# Side-chain swaps in an antibody Fv against proteasome assembly chaperone 3

The target was proteasome assembly chaperone 3 from Nitrososphaerota.

Target sequence: MNSPNGFFQKLVNLEGRNFSLNIQKFENGYFISVSEGSNKIGSMVASMATGPTPVTTTIIPSKTDSLFLKLIAEQISIRVRGIVLVSAFIQKELGSNTAKDLMSEIMETVENE

Starting Fv: VH: QVQLVQSGAEVKKPGASVKVSCKAFGYTSNRYFMHWVRQAPGQGLEWVGWISMRVPLPNYAQKFQGRVTMTRDTSISTAYMELSRLRSDDTAVYYCARVREEDHVIAIWGQGTMVTVSS VL: DIQMTQSPSSVSASVGDRVTIACRASESVMSDLNWYQQRPGKAPQLLIYAATNLESGVPSRFSGSGSGTDFTLTINSLQPEDFATYYCQQNWNVLYTFGGGTKLEIK

Predicted structure:
């Protein structure tokens, strides 16, 4: 799905949970937000990859699952060789099933750009 | 009936790389994850990582970050695991394994590929 | 990483015995804990998923219990084919981990 302003919004249902994906493309990277229920800023991770090893910083720590944010931010930054900021407002821990599927939905959107 | 068939045994020298393949038979979908698990002789199972077959999205155990690369070719239903800068302690049987789509539990295993790293 | 600790590392038992194997996670994995059996020279096979559910075709003498961090595999009335190595494995986290294994040997 292409957007004239590089902005994508997608609603996904995973294991009975509803997530809103908001993805803004920039020439040098992405701002990504994931919201469950309310459209809020939550935990936040930034990653940058100019080489094979990304540099990742936690900006706002998560009580739920910071690993999910770290992993997807790093994978996208490596893939696009750029800067990625990911925010997630998650009501309860994702578990691996939901996390892996949500990471796949995000990556698919980035790849189709 | 789902089946995973892996490439044959490999003998490598320290510092080399190895690439193991895993071909899936009996599948009608690419909406699954392929996992890789290794087992050194006489030792336990060690999880290496997974790759999504739908998108180029791999994730690795921290121990293998920087040395392992997982890829796939959906046109031939094949997943690959490449391990670089091999050491003698990488000698192991390497398994590919598929998770069930509904709960992501590892349920189907390949036959294993013996990789021997020796001088 | 979530560390999985199995105990004991080995156990000797006789046909007909009841055996329990413990698995402890370093943090809660809820009920996302699986058990695998591996016979010598063979790939592992799934026995129990989500802590308590028997995989199709697994004999009812196998049972799993626990949640959170502490889990148990129980084998009632051991049979000759049950002498193998058993692994717990968590899939709560996107980075899966296995326990160190428990080798069940004939006494």
């Amino acid at each position: 799905m292409n957007s004239p302003n590089g902005f994508f919004q997608k609603l996904v249902n995973l294991e009975g949970r509803n997530f809103s994906l908001n993805i803004q493309k920039f020439e040098n990277g992405y701002f990504i937000s994931v919201s469950e229920g309310s459209n809020k800023i939550g935990s936040m991770v930034a990653s940058m990859a100019t080489g094979p090893t990304p540099v990742t910083t936690t900006i706002i720590p998560s009580k739920t699952d910071s690993l999910f944010l770290k992993l997807i931010a790093e994978q996208i930054s490596i893939r696009v060789r750029g800067i990625v900021l990911v925010s997630a407002f998650i009501q309860k821990e994702l578990g691996s099933n939901t996390a892996k599927d949500l990471m796949s939905e995000i990556m698919e959107t980035v790849e189709n750009e | 009936q789902v089946q995973l068939v892996q490439s044959g045994a490999e003998v490598k020298k320290p510092g080399a790389s190895v690439k193991v393949s895993c071909k899936a038979f009996g599948y009608t979908s690419n909406r699954y994850f392929m996992h890789w698990v290794r087992q050194a002789p006489g030792q336990g199972l060690e999880w290496v990582g997974w790759i999504s077959m739908r998108v180029p999205l791999p994730n690795y155990a921290q121990k293998f970050q920087g040395r392992v690369t997982m890829t796939r070719d959906t046109s031939i239903s094949t997943a690959y695991m490449e391990l670089s800068r091999l050491r003698s302690d990488d000698t192991a049987v390497y398994y590919c394994a598929r998770v069930r789509e509904e709960d992501h539990v590892i349920a189907i295993w390949g036959q294993g590929t013996m990789v021997t790293v020796s001088s | 990483d979530i560390q999985m600790t199995q105990s004991p590392s080995s156990v000797s038992a006789s046909v007909g015995d009841r055996v329990t194997i413990a698995c402890r996670a370093s943090e809660s994995v809820m009920s996302d804990l699986n058990w695998y059996q591996q016979r010598p020279g063979k790939a592992p096979q799934l026995l129990i998923y989500a802590a308590t559910n028997l995989e199709s075709g697994v004999p009812s003498r196998f049972s799993g219990s626990g949640s959170g961090t502490d889990f148990t595999l129980t084998i009632n009335s051991l049979q000759p084919e049950d002498f193998a190595t058993y692994y717990c494995q968590q899939n709560w986290n996107v980075l899966y981990t296995f326990g160190g294994g428990t080798k069940l040997e004939i006494k």

All structures and outcomes here were computed from predicted interfaces, not measured.

## CDR-H2 and the target's helical face

The first candidate combined H:S52→R and H:D103→P (H: and L: mark the binder's heavy and light chains, target residues have no prefix, and each chain is numbered sequentially). H:S52 in CDR-H2 had grazed S104, and H:D103 in CDR-H3 had made a backbone hydrogen bond to N97. The predicted verdict was an impaired binder. No reliable pose emerged, so a crowded arginine and a loop stiffened by proline were both possible causes.

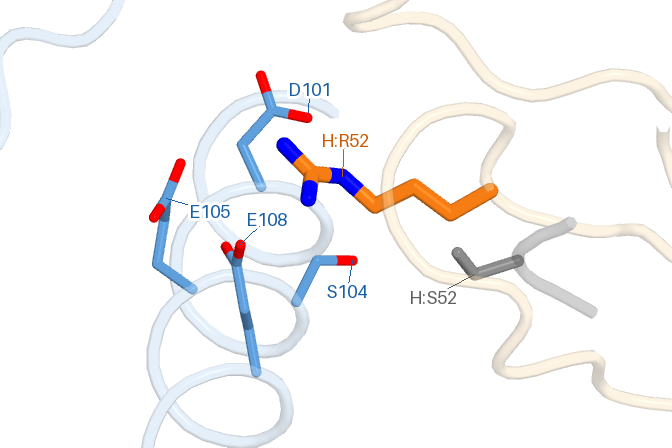
H:S52→R near D101, S104, E105 and E108, with the old side chain gray, the new one orange and target residues blue. Throughout, dashed lines are the polar contacts of just the one model drawn; a bond that most other predictions lack is treated as absent in the text.

Next came H:R54→N with H:V55→L, both in CDR-H2. The arginine had formed salt bridges with E105 and E108, while the valine had rested against S104, M107 and E108. The model said the pair weakened the interface, and it could not place the Fv with confidence. Neutral asparagine cannot form salt bridges, which was a likely cost.

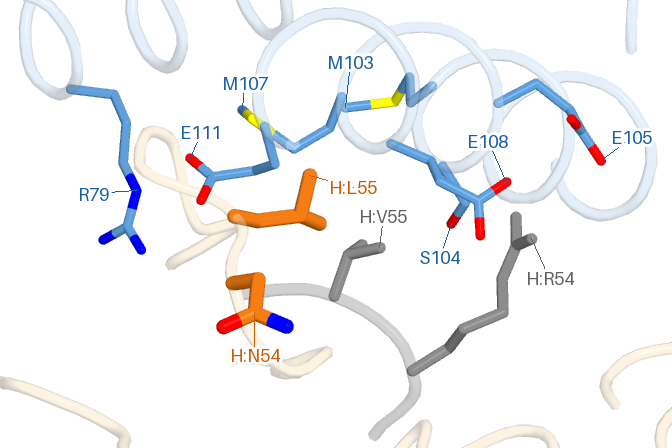
H:R54→N and H:V55→L laid onto the earlier design's pose, near S104, E105, M107 and E108.

H:R54→G changed the partner of E105 and E108 on its own. It left the predicted hold looser than that of the starting design, again without a dependable pose. This isolated position 54: the arginine's charge and reach probably mattered, though glycine may also have made the loop too flexible.

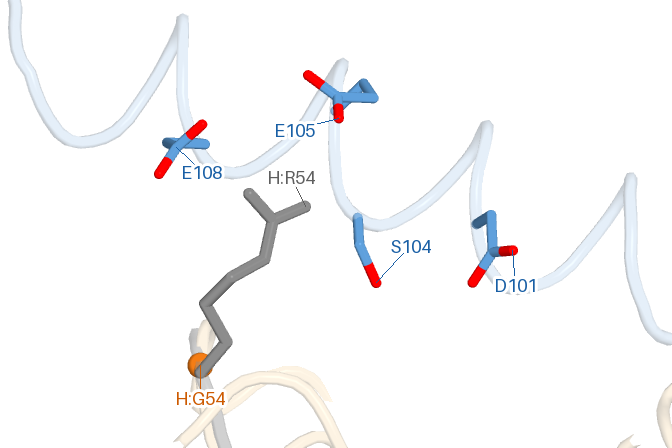
H:R54→G laid onto the earlier design's pose, beside D101, S104, E105 and E108.

H:N59→R in CDR-H2 was paired with L:Y96→F in CDR-L3. The asparagine had brushed L71 and M103, and the tyrosine had hydrogen-bonded to K100. After these swaps, a loss in affinity was predicted, so the starting design remained the best so far. The pose was uncertain, but a charge beside hydrophobic residues and the missing hydroxyl were both suspects.

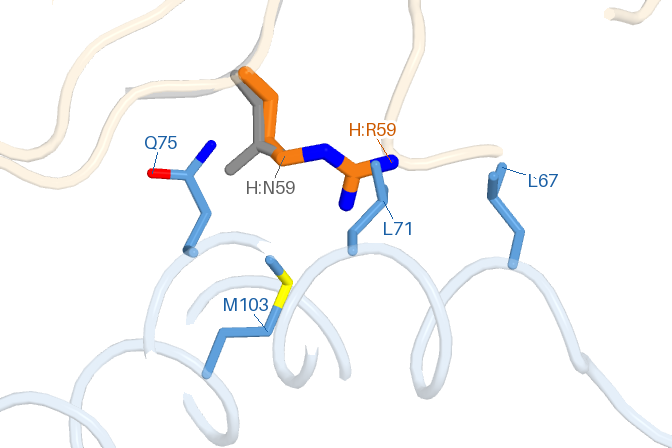
H:N59→R laid onto the earlier design's pose, near L67, L71, Q75 and M103.

## The light-chain loops and CDR-H2

L:N93→S changed a CDR-L3 residue that had only skimmed L67 and S96. The computed verdict was a greatly improved binder, and the swap was carried forward. Serine made the same faint contacts, so the contacts did not explain the gain.

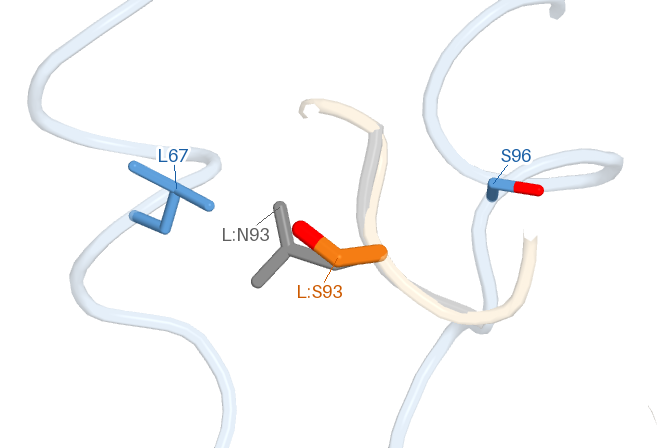
L:N93→S beside L67 and S96.

The next candidate added L:M30→R in CDR-L1 and L:V94→L in CDR-L3. The methionine had made no consistent contact, and the valine had leaned on L67, S96 and K100. The model said the pair greatly strengthened the interface, and both swaps were kept.

Leucine retained the valine's partners and also reached F68, A99 and M103, while L:R30 lightly touched E93. Elsewhere, H:V55 and H:L57 left S104, and H:P58 lost its backbone hydrogen bond to Q75. Better filling of a largely hydrophobic patch was a plausible reason, as was a positive charge near E93, but neither swap was tested alone.

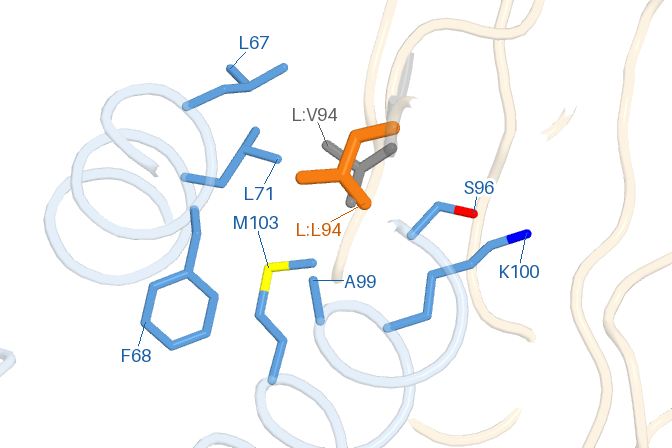
L:V94→L among L67, F68, S96, A99, K100 and M103.

H:V55→L was then combined with L:R30→H. The valine had sat against M107 and E108, and the arginine had just reached E93. The predicted hold was far looser than in the best design so far.

Leucine contacted M107 and E111, and histidine still grazed E93. H:R31 gained a salt bridge with E108, and H:R54 settled against E108 but lost its bridge to E105. The larger leucine may have shifted the loop, or the mostly neutral histidine may have weakened the attraction to E93.

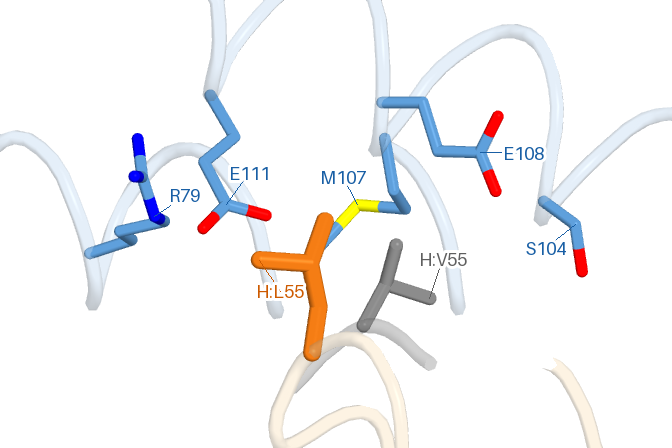
H:V55→L near S104, M107, E108 and E111.

H:P58→S in CDR-H2 came with L:W92→N in CDR-L3. The proline had rested on Q75, while the tryptophan had covered E93 and G95 and shared a backbone-to-backbone hydrogen bond with S96. After the swaps, predicted affinity was about level with the best design so far, and neither was kept. H:S58 made a backbone hydrogen bond to Q75, and L:N92 hydrogen-bonded to E93 while preserving the S96 bond. Polar contacts apparently made up for the lost packing.

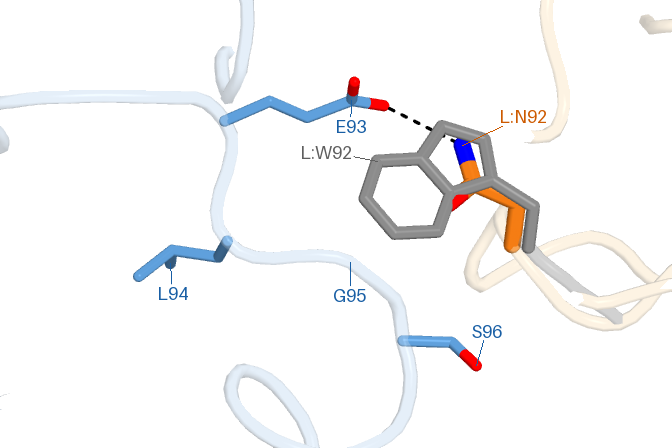
L:W92→N beside target residues E93, L94, G95 and S96.

## Around K100, Q75 and R79

H:H104→R in CDR-H3 was tried with L:L95→D in CDR-L3. The histidine had lain against N97 and K100 and hydrogen-bonded to D101, and the leucine had contacted L67. The predicted verdict was a severely impaired binder, with no trustworthy pose. Either swap could have been responsible, since one put a positive charge near K100 and the other put a carboxylate at a hydrophobic contact.

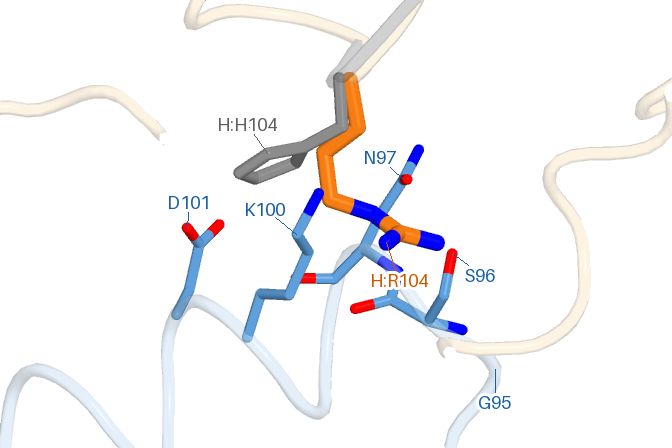
H:H104→R laid onto the earlier design's pose, near N97, K100 and D101.

Another candidate joined H:P58→V to H:V99→E in CDR-H3. The proline had leaned on Q75, and H:V99 had hardly reached K100. The model said the pair strengthened the interface, and both swaps were carried forward.

H:E99 formed a salt bridge with K100, and H:V58 made a backbone hydrogen bond to Q75. In exchange, H:H35 lost its hydrogen bond to K100 and H:L57 came off Q75. Giving the lysine a countercharge probably helped, though replacing the rigid proline may have contributed too.

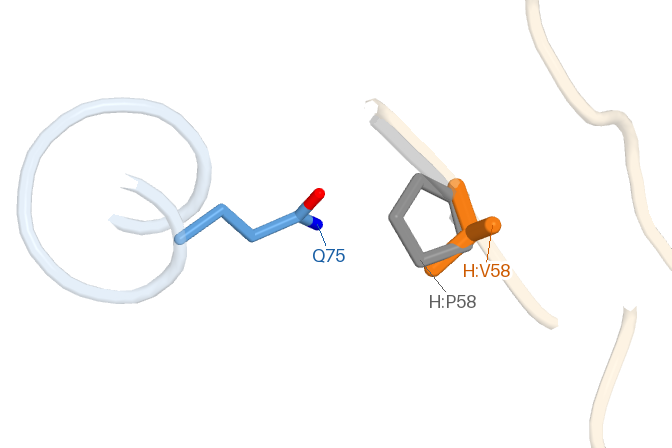
H:P58→V beside Q75.

H:P56→E replaced a CDR-H2 proline that had nestled against R79, M107 and E111. It left the predicted hold about as it was and was not kept. Glutamate formed a salt bridge with R79, and both touched E111 and made a backbone hydrogen bond to it. H:V55 also gained contact with E111, and H:L57 with Q75. However, the new carboxylate sat close to that of E111, so repulsion may have cancelled the gains.

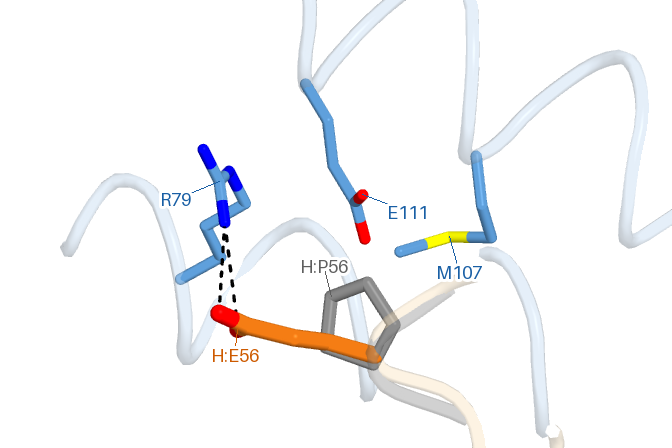
H:P56→E near R79, M107 and E111.

H:L57→Q in CDR-H2 was paired with H:E99→A. The leucine had pressed against M103, and the glutamate had bridged to K100. After these swaps, the binder was expected to lose affinity relative to the best design so far.

Glutamine contacted Q75 and M103 and hydrogen-bonded to the L71 backbone, but alanine found no stable partner. The hydrogen bonds from H:V58 to Q75 and from L:W92 to E93 also disappeared. Losing the salt bridge was a likely cause, although the glutamine could not be ruled out.

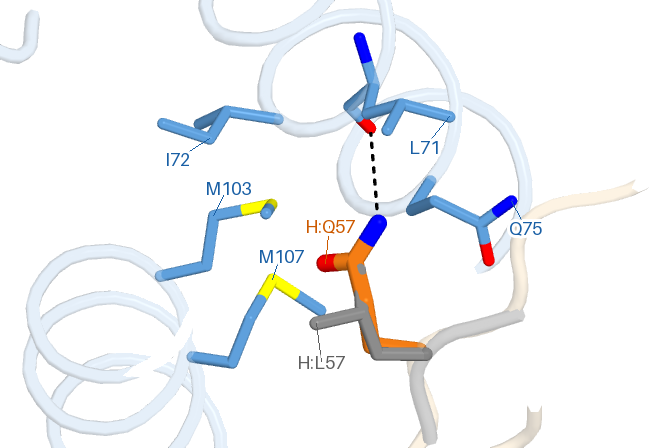
H:L57→Q near L71, Q75, M103 and M107.

H:V58→T altered the valine whose backbone had bonded to Q75. The computed verdict was an equivalent binder, and valine stayed. Threonine made the same bond, as serine had earlier, which suggested that the backbone mattered more here than side-chain polarity.

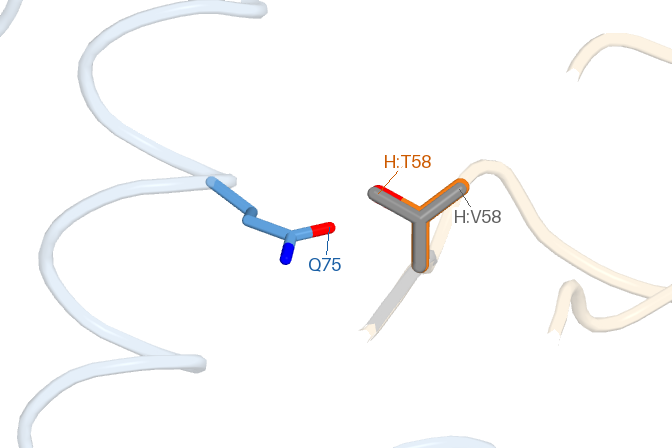
H:V58→T beside Q75.

## S96, N97 and the adjoining helix

H:D103→P returned, this time with L:N91→D in CDR-L3. The old residues had made backbone hydrogen bonds to N97 and S96, respectively. The model said the interface was about as strong as before, and neither swap was adopted.

Proline lost the N97 contact, while L:D91 kept the S96 bond. L:Y96 gained packing and a hydrogen bond with S96, and L:W92 lost its hydrogen bond to E93. The N97 bond looked dispensable, which pointed to H:S52→R as the likelier problem in the first candidate.

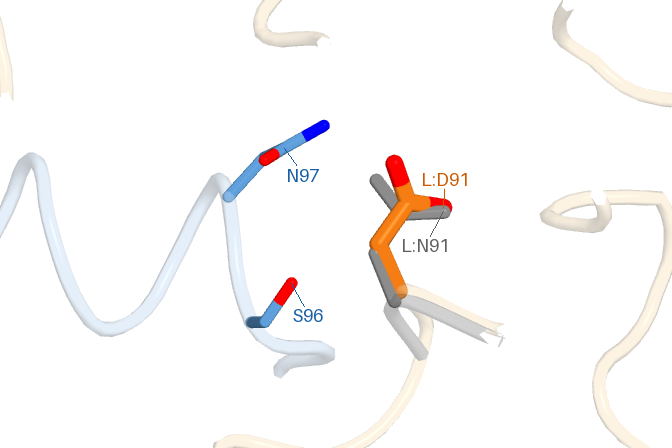
L:N91→D beside S96 and N97.

H:D103→G came with L:Y96→N. The aspartate had bonded to N97 through its backbone, and the tyrosine had hydrogen-bonded to K100. The predicted hold was essentially unchanged, so the best design so far stood. Glycine kept the N97 bond, asparagine made no lasting contact, and L:L94 came off K100. The tyrosine's bond seemed optional here, perhaps because H:E99 now paired with the lysine.

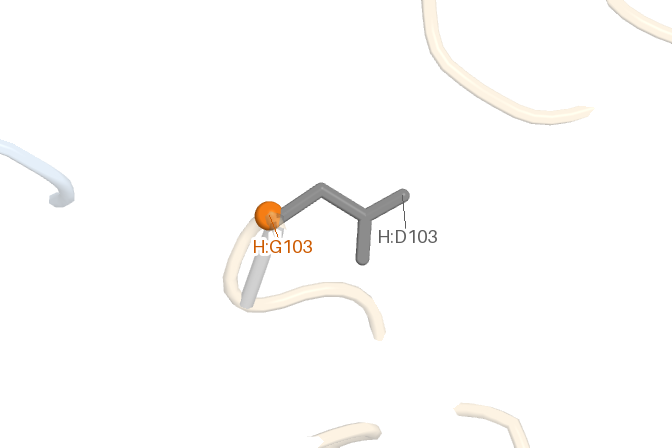
H:D103→G, with no target residue close enough to be drawn.

H:P56→Q and H:E99→D changed the proline lying against R79, M107 and E111 and the glutamate paired with K100. After the swaps, roughly equal affinity was predicted, and neither was retained. Aspartate preserved the salt bridge, glutamine traded the proline's packing for a backbone hydrogen bond to E111, and H:V55 gained contact with E111. At position 99, charge appeared to matter more than length.

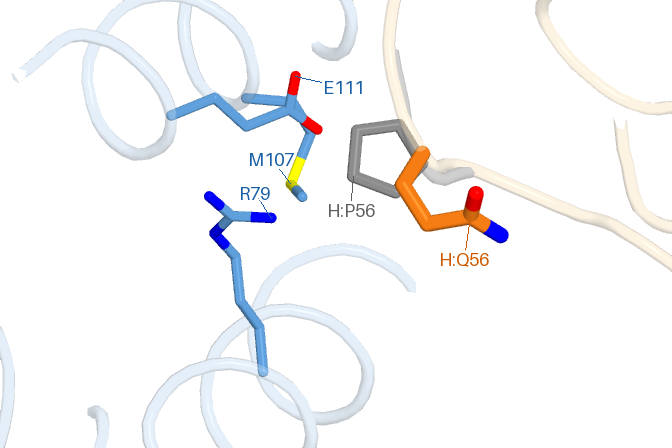
H:P56→Q near R79, M107 and E111.

L:N91→Y put an aromatic ring on a residue whose backbone had bonded to S96. The predicted verdict was a comparable binder, and asparagine stayed. The backbone bond survived, and L:Y96 again gained packing and a hydrogen bond with S96. The new ring apparently added little.

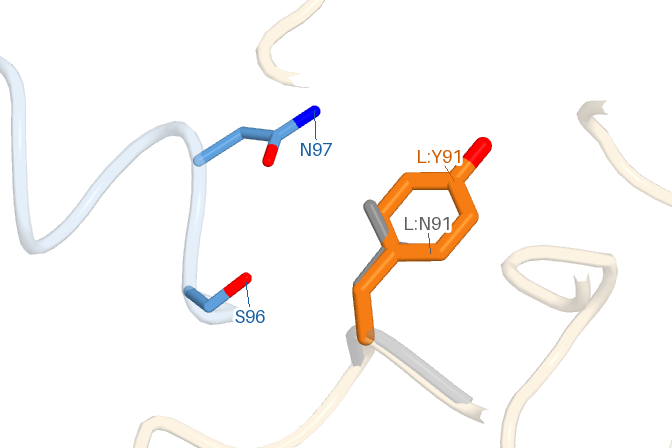
L:N91→Y beside S96 and N97.

H:D103→H with L:N91→L revisited the residues that had made backbone bonds to N97 and S96. The model said the interface's strength was about the same, and the swaps were not kept. Histidine had no steady partner, while leucine maintained the S96 bond. L:Y96 gained a hydrogen bond to S96, and L:L94 lost contact with K100. Both positions seemed tolerant, probably because their original side chains contributed little.

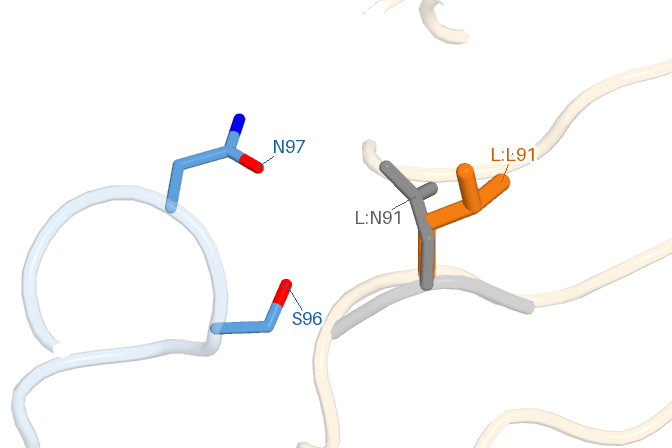
L:N91→L beside S96 and N97.

## The interface as a whole

The best design overall carried L:N93→S, L:M30→R, L:V94→L, H:P58→V and H:V99→E. It was predicted to be far better than the start, with a confidently modelled interface.

Final Fv: VH: QVQLVQSGAEVKKPGASVKVSCKAFGYTSNRYFMHWVRQAPGQGLEWVGWISMRVPLVNYAQKFQGRVTMTRDTSISTAYMELSRLRSDDTAVYYCAREREEDHVIAIWGQGTMVTVSS VL: DIQMTQSPSSVSASVGDRVTIACRASESVRSDLNWYQQRPGKAPQLLIYAATNLESGVPSRFSGSGSGTDFTLTINSLQPEDFATYYCQQNWSLLYTFGGGTKLEIK

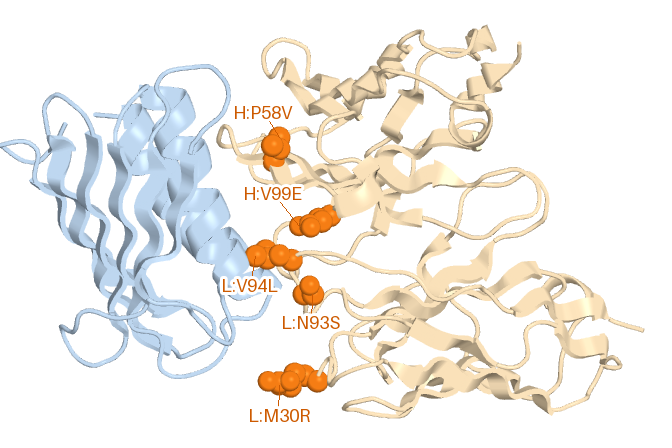
The whole final complex, with the target pale blue, the binder pale orange and side chains that differ from the start as orange spheres.

The predictions favored a binder that surrounded K100, with an acid at H:99 for the charge and H:F33, H:W50 and H:H104 against the side chain. They also favored hydrophobic cover for L67, F68 and M103, supplied by leucines at L:94, L:95 and H:57. Arginine at H:54 served E105 and E108, and arginine at L:30 formed a salt bridge with E93 in the final model. Serine was strongly preferred to asparagine at L:93, for no visible reason. Only the H:54 and L:93 preferences were isolated by single swaps; the rest came from paired swaps or modelled contacts.

H:58, H:103 and L:91 made backbone contacts and accepted varied side chains, and H:56 tolerated glutamate or glutamine without benefit. The predictions argued against removing H:R54 and, less certainly because the swaps came in pairs, against arginine at H:52, H:59 or H:104, leucine at H:55, histidine at L:30, aspartate at L:95, and giving up the acid that faced K100.